# Nanobody variants against a bacterial methyltransferase DNA-binding domain protein

## The starting design

The starting design was a 116-residue nanobody (VHH) that sat across a mostly helical face of its target, a bacterial methylated-DNA-[protein]-cysteine S-methyltransferase DNA binding domain-containing protein. All structures and binding outcomes here were computed by a prediction model, and none was measured.

Target sequence: MIKKLEKDFADMPAGAKMLIATPMIIDEYIRHIPKGKSGSLATMRRDLANEYGAEYTCPVTSGIFLRIVSEAAHEQIEKRVALNKVAPFWRVIDSQSKLIKKLSFGEAFVQQQRKKEGLDL

Starting design: QLQLVESGGGLVQAGGSMRLSCAASGSITDDFVGWHRQAPGKQRELVAAIFEVYTMADDSVKGRFTISRDNTKNTVYLQMNSLKVEDTAVYYCARLSIDELLKEYWGQGTQVTVSS

Backbone model:
């Protein structure tokens, strides 16, 4: 979960403590974002690092695992699970995110949910 | 050292089904495991991935391919249904080791050929 870097990794120096946020950790974080509030990949990484007592959260796994959490949540919506019962990933994926283009179900869903909740000014 | 061995590939007619297996020599419970494919003249692309209970599939195969895992056998499966000629590719199993800071491990690949 938390790793002390033996070498530089991305923009993080050797000796730093880095959180590797699992899909479960990311799912739980997202579920605590209330309707009408939003974050970003950057704020999520910062908040998780602080919560777990690390200096950084790994940017690579954060992006990959946020995508997998979002895809899984959307599959539950397709199975008619109520929106208030799934991880509200649209609250951390905005229109400027590179991730929005990688979503298998398209970016329109994210844009519509964000508009409905007043998240893009 | 963890090794990955793919199996289950071969020739199949369009509309058919096939199941690929990726057997690991050790535990993969805490790893991100994905199936990738490389068609002739194309770049290798991620097809489906699994971590814990979370799965995803690329848009081109969503609804037709299902990734699953059996932790008691240290094996990840790719169930491929409604196969199309454009699914013809070499399919690779890959593991990202979380404990080794995303070090990649790749299998040797298995050929899938879909005939019309």
């Amino acid at each position: 979960m938390i790793k002390k870097l033996e070498k530089d990794f991305a923009d993080m120096p050797a000796g730093a403590k880095m959180l590797i946020a699992t899909p479960m950790i990311i799912d739980e974080y997202i579920r605590h974002i209330p309707k009408g509030k939003s974050g970003s990949l950057a704020t999520m990484r910062r908040d998780l690092a602080n919560e777990y007592g690390a200096e950084y959260t790994c940017p690579v796994t954060s992006g990959i695992f946020l995508r997998i959490v979002s895809e899984a949540a959307h599959e539950q919506i397709e199975k008619r699970v109520a929106l208030n019962k799934v991880a509200p990933f649209w609250r951390v994926i905005d229109s400027q995110s590179k991730l929005i283009k990688k979503l298998s179900f398209g970016e329109a869903f994210v844009q519509q949910q964000r508009k409905k909740e007043g998240l893009d000014l | 050292q963890l090794q990955l061995v793919e199996s289950g590939g071969g020739l199949v007619q369009a509309g058919g089904s096939m199941r690929l297996s990726c057997a690991a020599s050790g535990s993969i419970t805490d790893d991100f495991v994905g199936w990738h494919r490389q068609a002739p003249g194309k770049q290798r692309e991620l097809v489906a991935a699994i971590f814990e209970v979370y799965t995803m599939a690329d848009d081109s195969v969503k609804g037709r391919f299902t990734i699953s895992r059996d932790n008691t056998k240290n094996t990840v499966y790719l169930q491929m249904n409604s196969l199309k000629v454009e699914d013809t590719a070499v399919y690779y199993c890959a593991r990202l080791s979380i404990d080794e800071l995303l070090k990649e491990y790749w299998g040797q690949g298995t050929q899938v050929t879909v005939s019309s």

Numbering is sequential along each chain and follows no antibody scheme. The binder's Phe32 (CDR1), Phe51 (CDR2) and Ile98 (CDR3) gathered around target Phe65. In CDR2, Tyr54 lay between target helices and hydrogen-bonded to Asp27, while Met56 rested on target Arg67, Ile68 and Glu71. Leu101 and Leu102 extended the CDR3 contact, and framework residues Asp59 and Lys62 reached target Ser104.

Each step was compared with the current lead, initially this design.

## Step 1: I98L

Ile98 in CDR3 lay against target Ile20 and Phe65. With I98L, the modelled complex seemed far more tightly bound, and the variant became the current lead. Leu98 kept both contacts and reached target Met1, while binder Lys62 moved its salt bridge from Glu71 to Glu78. Leucine branches farther from the backbone, which probably suited this hydrophobic patch.

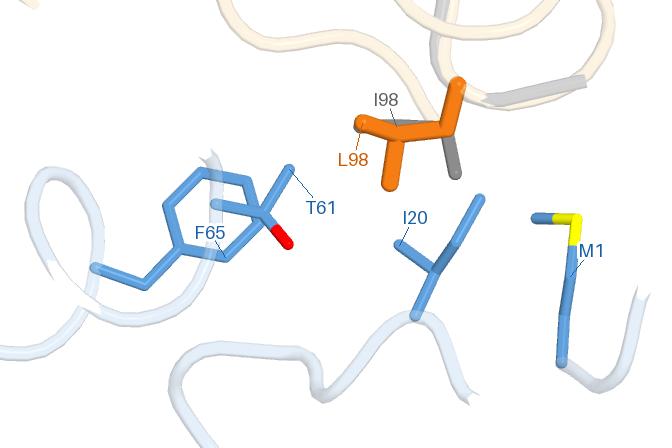
I98L, with the old side chain in gray, the new one in orange, and target Met1, Ile20, Thr61 and Phe65 in blue. In every panel, a dashed line is a polar contact in that particular model; the text goes by what most predictions agree on, which may be fewer bonds.

## Step 2: F32S/I50V/F51E

Binder Phe32 touched target Ile64 and Phe65, Ile50 grazed Ile68, and Phe51 covered Thr22, Pro23 and Phe65. For variant F32S/I50V/F51E, predicted affinity fell sharply relative to the current lead. No reliable binding arrangement emerged. Replacing both rings near Phe65 with polar groups was a plausible cause, though the edits were not separated.

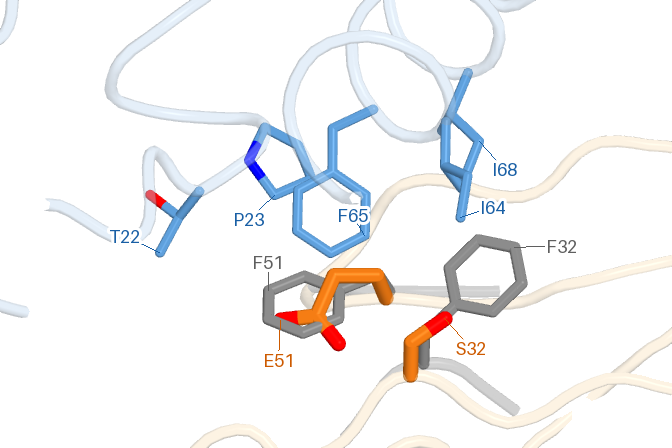
F51E and F32S beside target Thr22, Pro23, Ile64, Phe65 and Ile68.

## Step 3: F51Y/E52D

In CDR2, Phe51 met target Thr22, Pro23 and Phe65, and Glu52 only brushed Met24. The computed call on F51Y/E52D was better, and both edits were carried forward. Tyr51 kept Thr22 and Pro23 but left Phe65, Asp52 stayed marginal, and binder Asp59 settled back against Ser104. These contacts did not clearly explain the gain or assign it to either edit.

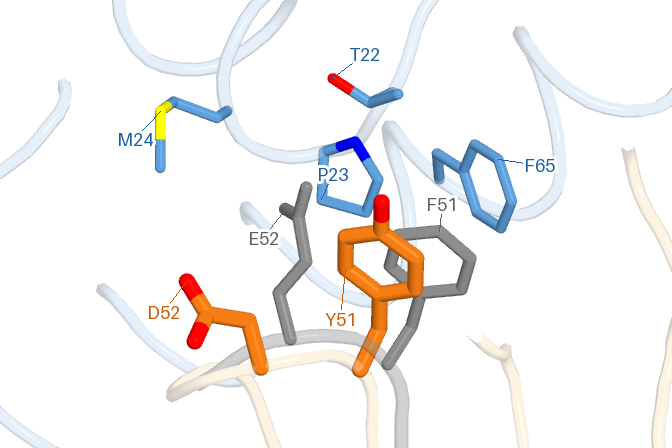
F51Y and E52D near target Thr22, Pro23, Met24 and Phe65.

## Step 4: F32V

The binder's Phe32 ring rested on target Ile64 and Phe65. The modelled complex suggested that F32V greatly loosened binding compared with the current lead. Val32 retained only Phe65. Elsewhere, binder Tyr54 lost Val69, and Lys62 lost its hydrogen bond to Ser104. Valine was probably too short to cover this stretch of helix.

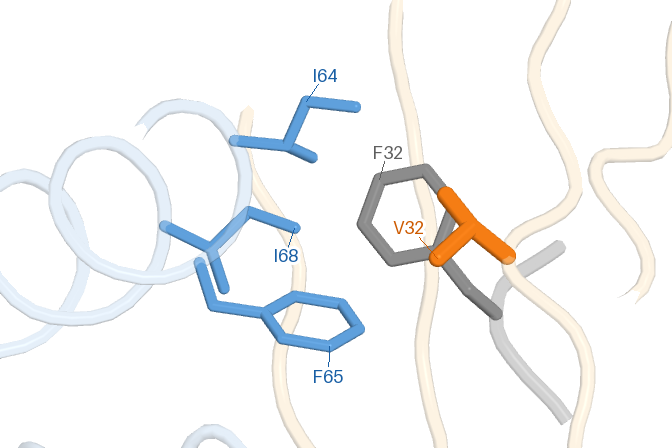
F32V with target Ile64, Phe65 and Ile68.

## Step 5: L102E

Leu102 in CDR3 nestled against target Phe9, Val60 and Thr61. With L102E, the predicted complex seemed far more loosely bound. The nanobody could not be placed with confidence, probably because burying a carboxylate in this largely nonpolar site is costly.

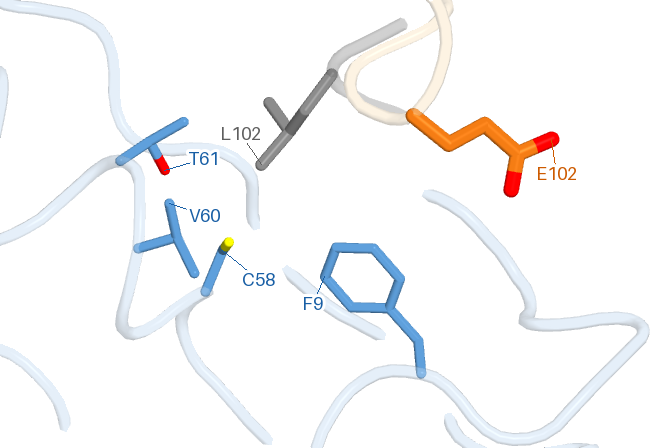
L102E laid onto the earlier design's pose, near target Phe9, Cys58, Val60 and Thr61.

## Step 6: F32W/Y54Q/D99K

Binder Phe32 contacted target Ile64 and Phe65, and Asp99 made a backbone hydrogen bond with Lys3. Tyr54 touched target Pro23, Met24, Asp27, Ile68, Val69 and Ala72. Variant F32W/Y54Q/D99K had much lower predicted affinity than the current lead. Its placement was uncertain. Loss of the tyrosine ring, crowding by tryptophan and positive charge near Lys3 could each have contributed.

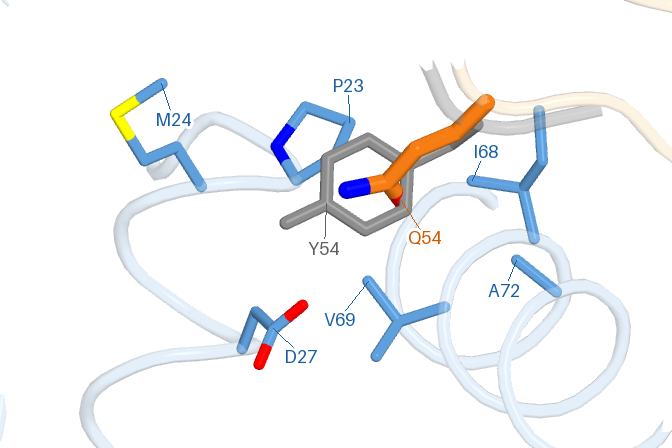
Y54Q overlaid on the earlier pose, among target Pro23, Met24, Asp27, Ile68, Val69 and Ala72.

## Step 7: T55V/D99W

Thr55 in CDR2 skimmed target Ile68, Glu71, Ala72 and Glu75, while Asp99 had its backbone bond to Lys3. For T55V/D99W, the predicted call was far worse. Val55 remained peripheral. Trp99 kept the backbone bond and leaned on target Met1, which binder Leu98 no longer reached. The indole may have displaced a useful contact, although T55V could share the blame.

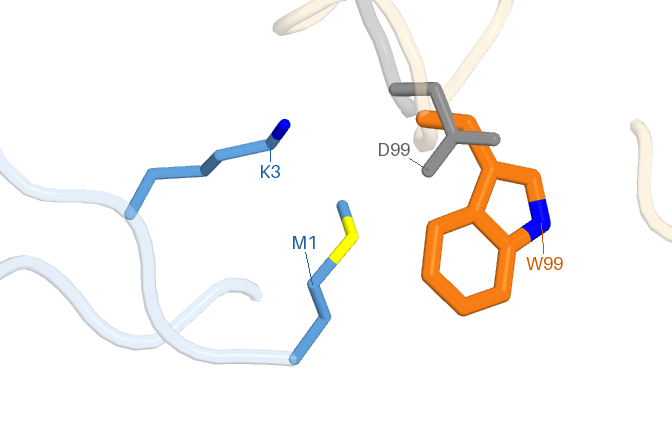
D99W beside target Met1 and Lys3.

## Step 8: F32W/Y54M

Binder Phe32 sat on target Ile64 and Phe65, and Tyr54 spanned the helices bearing Asp27 and Ile68. Modelling suggested that F32W/Y54M bound far more loosely than the current lead. No dependable pose was found. Methionine offers neither tyrosine's flat ring nor its hydroxyl for Asp27, but the bulkier Trp32 may also have mattered.

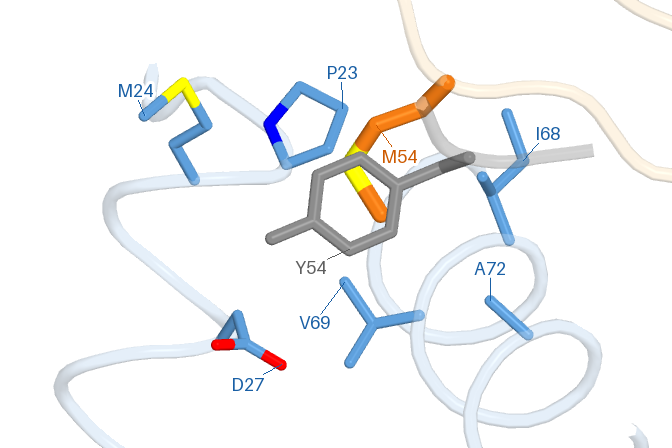
Y54M among target Pro23, Met24, Asp27, Ile68, Val69 and Ala72.

## Step 9: D99Y

Asp99 in CDR3 met target Lys3 through a backbone hydrogen bond. With D99Y, the modelled complex seemed more loosely bound. Tyr99 preserved that bond and added contact with target Met1. The extra packing apparently did not make up for removing a negative charge near the lysine.

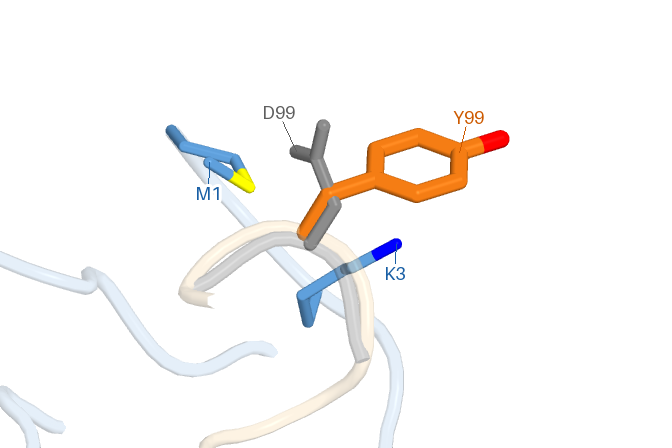
D99Y next to target Met1 and Lys3.

## Step 10: T29I/D99P/L102D

Thr29 in CDR1 had no lasting target contact. Binder Asp99 bonded to target Lys3, and Leu102 touched Phe9, Val60 and Thr61. In variant T29I/D99P/L102D, computed affinity dropped far below that of the current lead. The binding geometry was unresolved. Aspartate probably carried the same penalty as glutamate at position 102, and proline may have distorted CDR3.

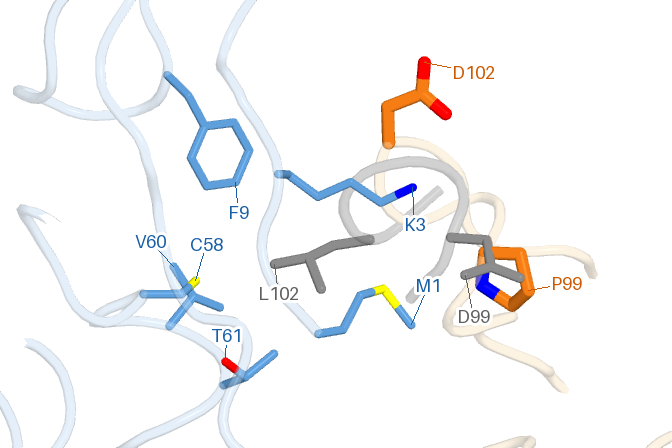
L102D and D99P laid onto the earlier pose, with target Met1, Lys3, Phe9, Val60 and Thr61.

## Step 11: A49I/T55H/M56F

In CDR2, Ala49 and Thr55 lightly touched the target helix around Ile68, while Met56 lay along Arg67, Ile68 and Glu71. The computed call on A49I/T55H/M56F was far worse. Phe56 kept methionine's partners, Ile49 stayed marginal, and His55 made no consistent contact. Binder Phe32 gained Ile68, but Tyr51, Leu98 and Leu101 lost target Thr22, Met1 and Leu5, respectively. The added bulk may have tilted the nanobody.

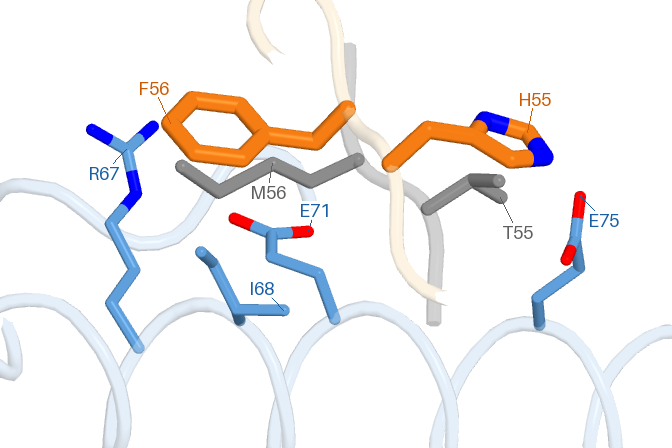
M56F and T55H along target Arg67, Ile68, Glu71 and Glu75.

## Step 12: L98V

Binder Leu98 touched target Met1, Ile20 and Phe65. The model suggested that L98V greatly weakened binding versus the current lead. It gave no trustworthy pose. Valine branches near the backbone like isoleucine and is smaller still, so it probably underfilled the patch.

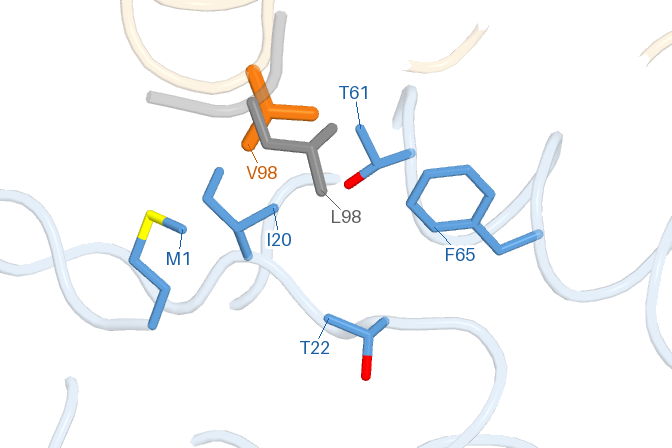
L98V with target Met1, Ile20, Thr22, Thr61 and Phe65.

## Step 13: Y51W/T55R

Binder Tyr51 rested on target Thr22 and Pro23, and Thr55 skirted the helix from Ile68 to Glu75. With Y51W/T55R, the predicted complex seemed about as tightly bound, so the current lead stayed. Trp51 added target Met24, and Arg55 formed a salt bridge with Glu75. Binder Asp58 also paired with Arg67, and Leu101 reached Phe9. Why these extra contacts brought no gain was unclear.

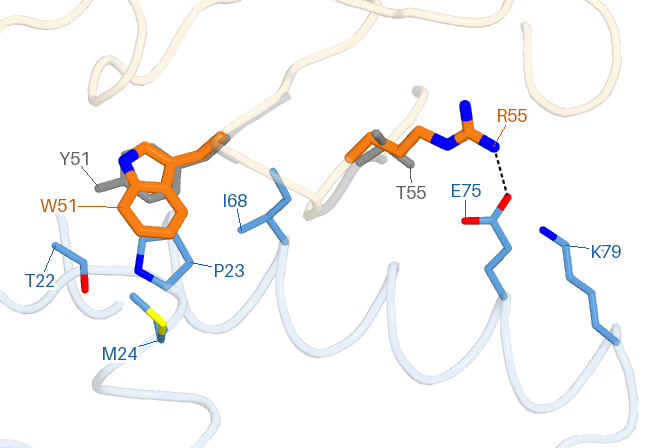
Y51W and T55R near target Thr22, Pro23, Met24, Ile68 and Glu75.

## Step 14: I50V/L101V/L102R

Binder Ile50 grazed target Ile68, Leu101 lay on Lys3 and Leu5, and Leu102 met Phe9, Val60 and Thr61. For variant I50V/L101V/L102R, predicted affinity decreased steeply from the current lead. The model could not settle on a placement. Charge at position 102 was again a likely cause, though the shortened side chains may have contributed.

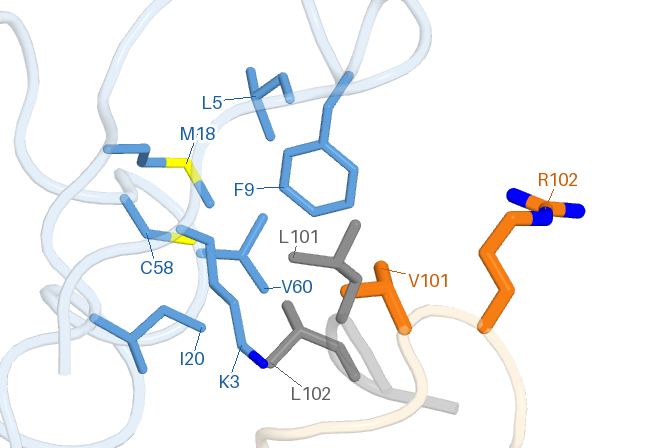
L101V and L102R overlaid on the earlier pose, beside target Lys3, Leu5, Phe9 and Val60.

## Step 15: Y51R

Tyr51 in CDR2 covered target Thr22 and Pro23. The predicted call for Y51R was far worse. No convincing pose remained. Aromatic rings stack well on proline, and a flexible, charged arginine probably could not supply the same surface.

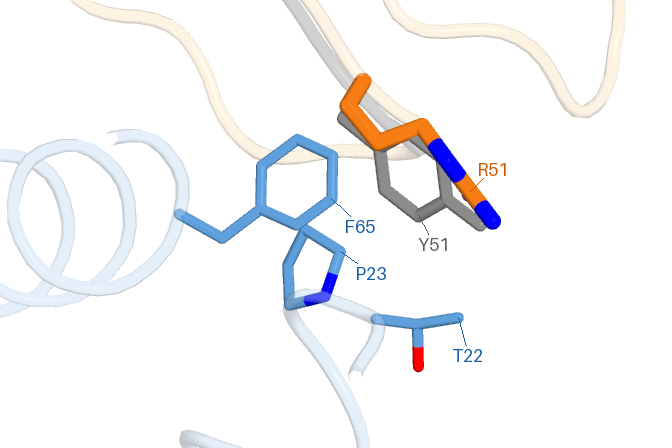
Y51R beside target Thr22, Pro23 and Phe65.

## Step 16: F32Y/A57Y/D99E

Binder Phe32 contacted target Ile64 and Phe65, Ala57 brushed Ser104, and Asp99 had its backbone bond to Lys3. The modelled complex suggested that F32Y/A57Y/D99E tightened binding, and this variant became the current lead. Tyr32 kept the ring's contacts, and Tyr57 only skimmed target Arg67 and Ser104. Glu99 retained the backbone bond and added a salt bridge with Lys3. Its longer reach was a plausible benefit, but none of these edits was tested alone.

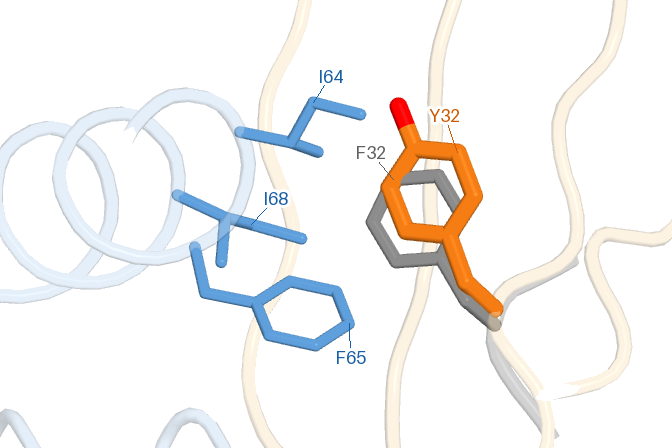
F32Y against target Ile64, Phe65 and Ile68.

## Step 17: Y32N

Tyr32 in CDR1 lay across target Ile64 and Phe65. With Y32N, the computed complex seemed much more loosely bound. Asn32 touched only Phe65. Binder Tyr51 regained Phe65, while Leu101 lost Leu5. As with valine, a small side chain appeared unable to replace the ring against Ile64.

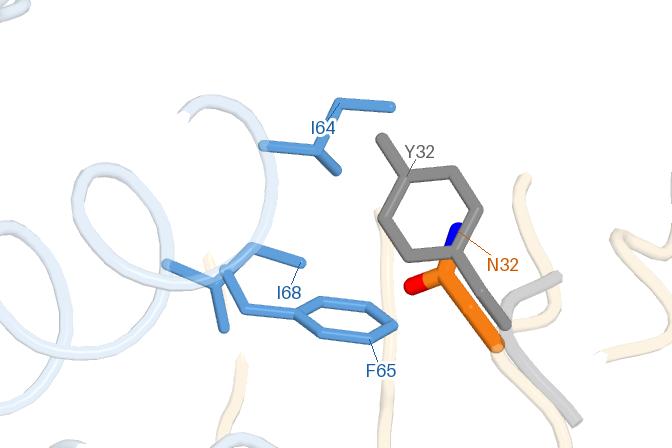
Y32N near target Ile64, Phe65 and Ile68.

## Step 18: Y32L/T55I/L102Y

Binder Tyr32 met target Ile64 and Phe65, Thr55 grazed the helix around Ala72, and Leu102 touched Phe9, Val60 and Thr61. Variant Y32L/T55I/L102Y had far lower predicted affinity than the current lead. Its position on the target was uncertain. Losing the ring at 32 or crowding the site at 102 could account for this, but the effects were inseparable.

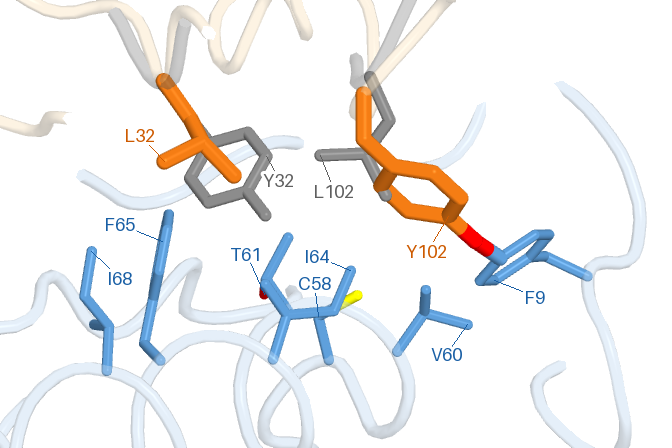
L102Y and Y32L with target Phe9, Val60, Thr61, Ile64 and Phe65.

## The final design

The best design overall came from step 16 and carried F32Y/F51Y/E52D/A57Y/I98L/D99E. It was predicted to bind far better than the start, with a confidently modelled interface.

Final sequence: QLQLVESGGGLVQAGGSMRLSCAASGSITDDYVGWHRQAPGKQRELVAAIYDVYTMYDDSVKGRFTISRDNTKNTVYLQMNSLKVEDTAVYYCARLSLEELLKEYWGQGTQVTVSS

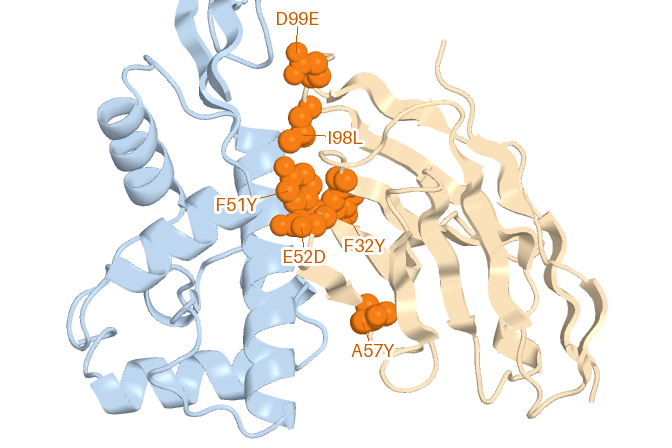
The whole final complex, with the target in pale blue, the binder in pale orange, and side chains that differ from the start as orange spheres.

## What this target wants from a binder

The predictions favored close hydrophobic packing around target Phe65, supplied by phenylalanine or tyrosine at binder position 32 and leucine at 98. They also favored an aromatic ring at 51 against target Thr22 and Pro23, leucine at 102 against Phe9, Val60 and Thr61, and an acidic residue at 99 near Lys3.

Binder Tyr54, Met56 and Leu101 carried much of the remaining interface, supported by framework Asp59 and Lys62. The evidence for keeping them was less direct, since the loop residues changed only alongside other edits and the framework pair never changed.

The predictions disfavored small side chains at 32, valine at 98, charge at 51 or 102, and aromatic replacements at 99. Extra contacts alone did not reliably improve predicted binding.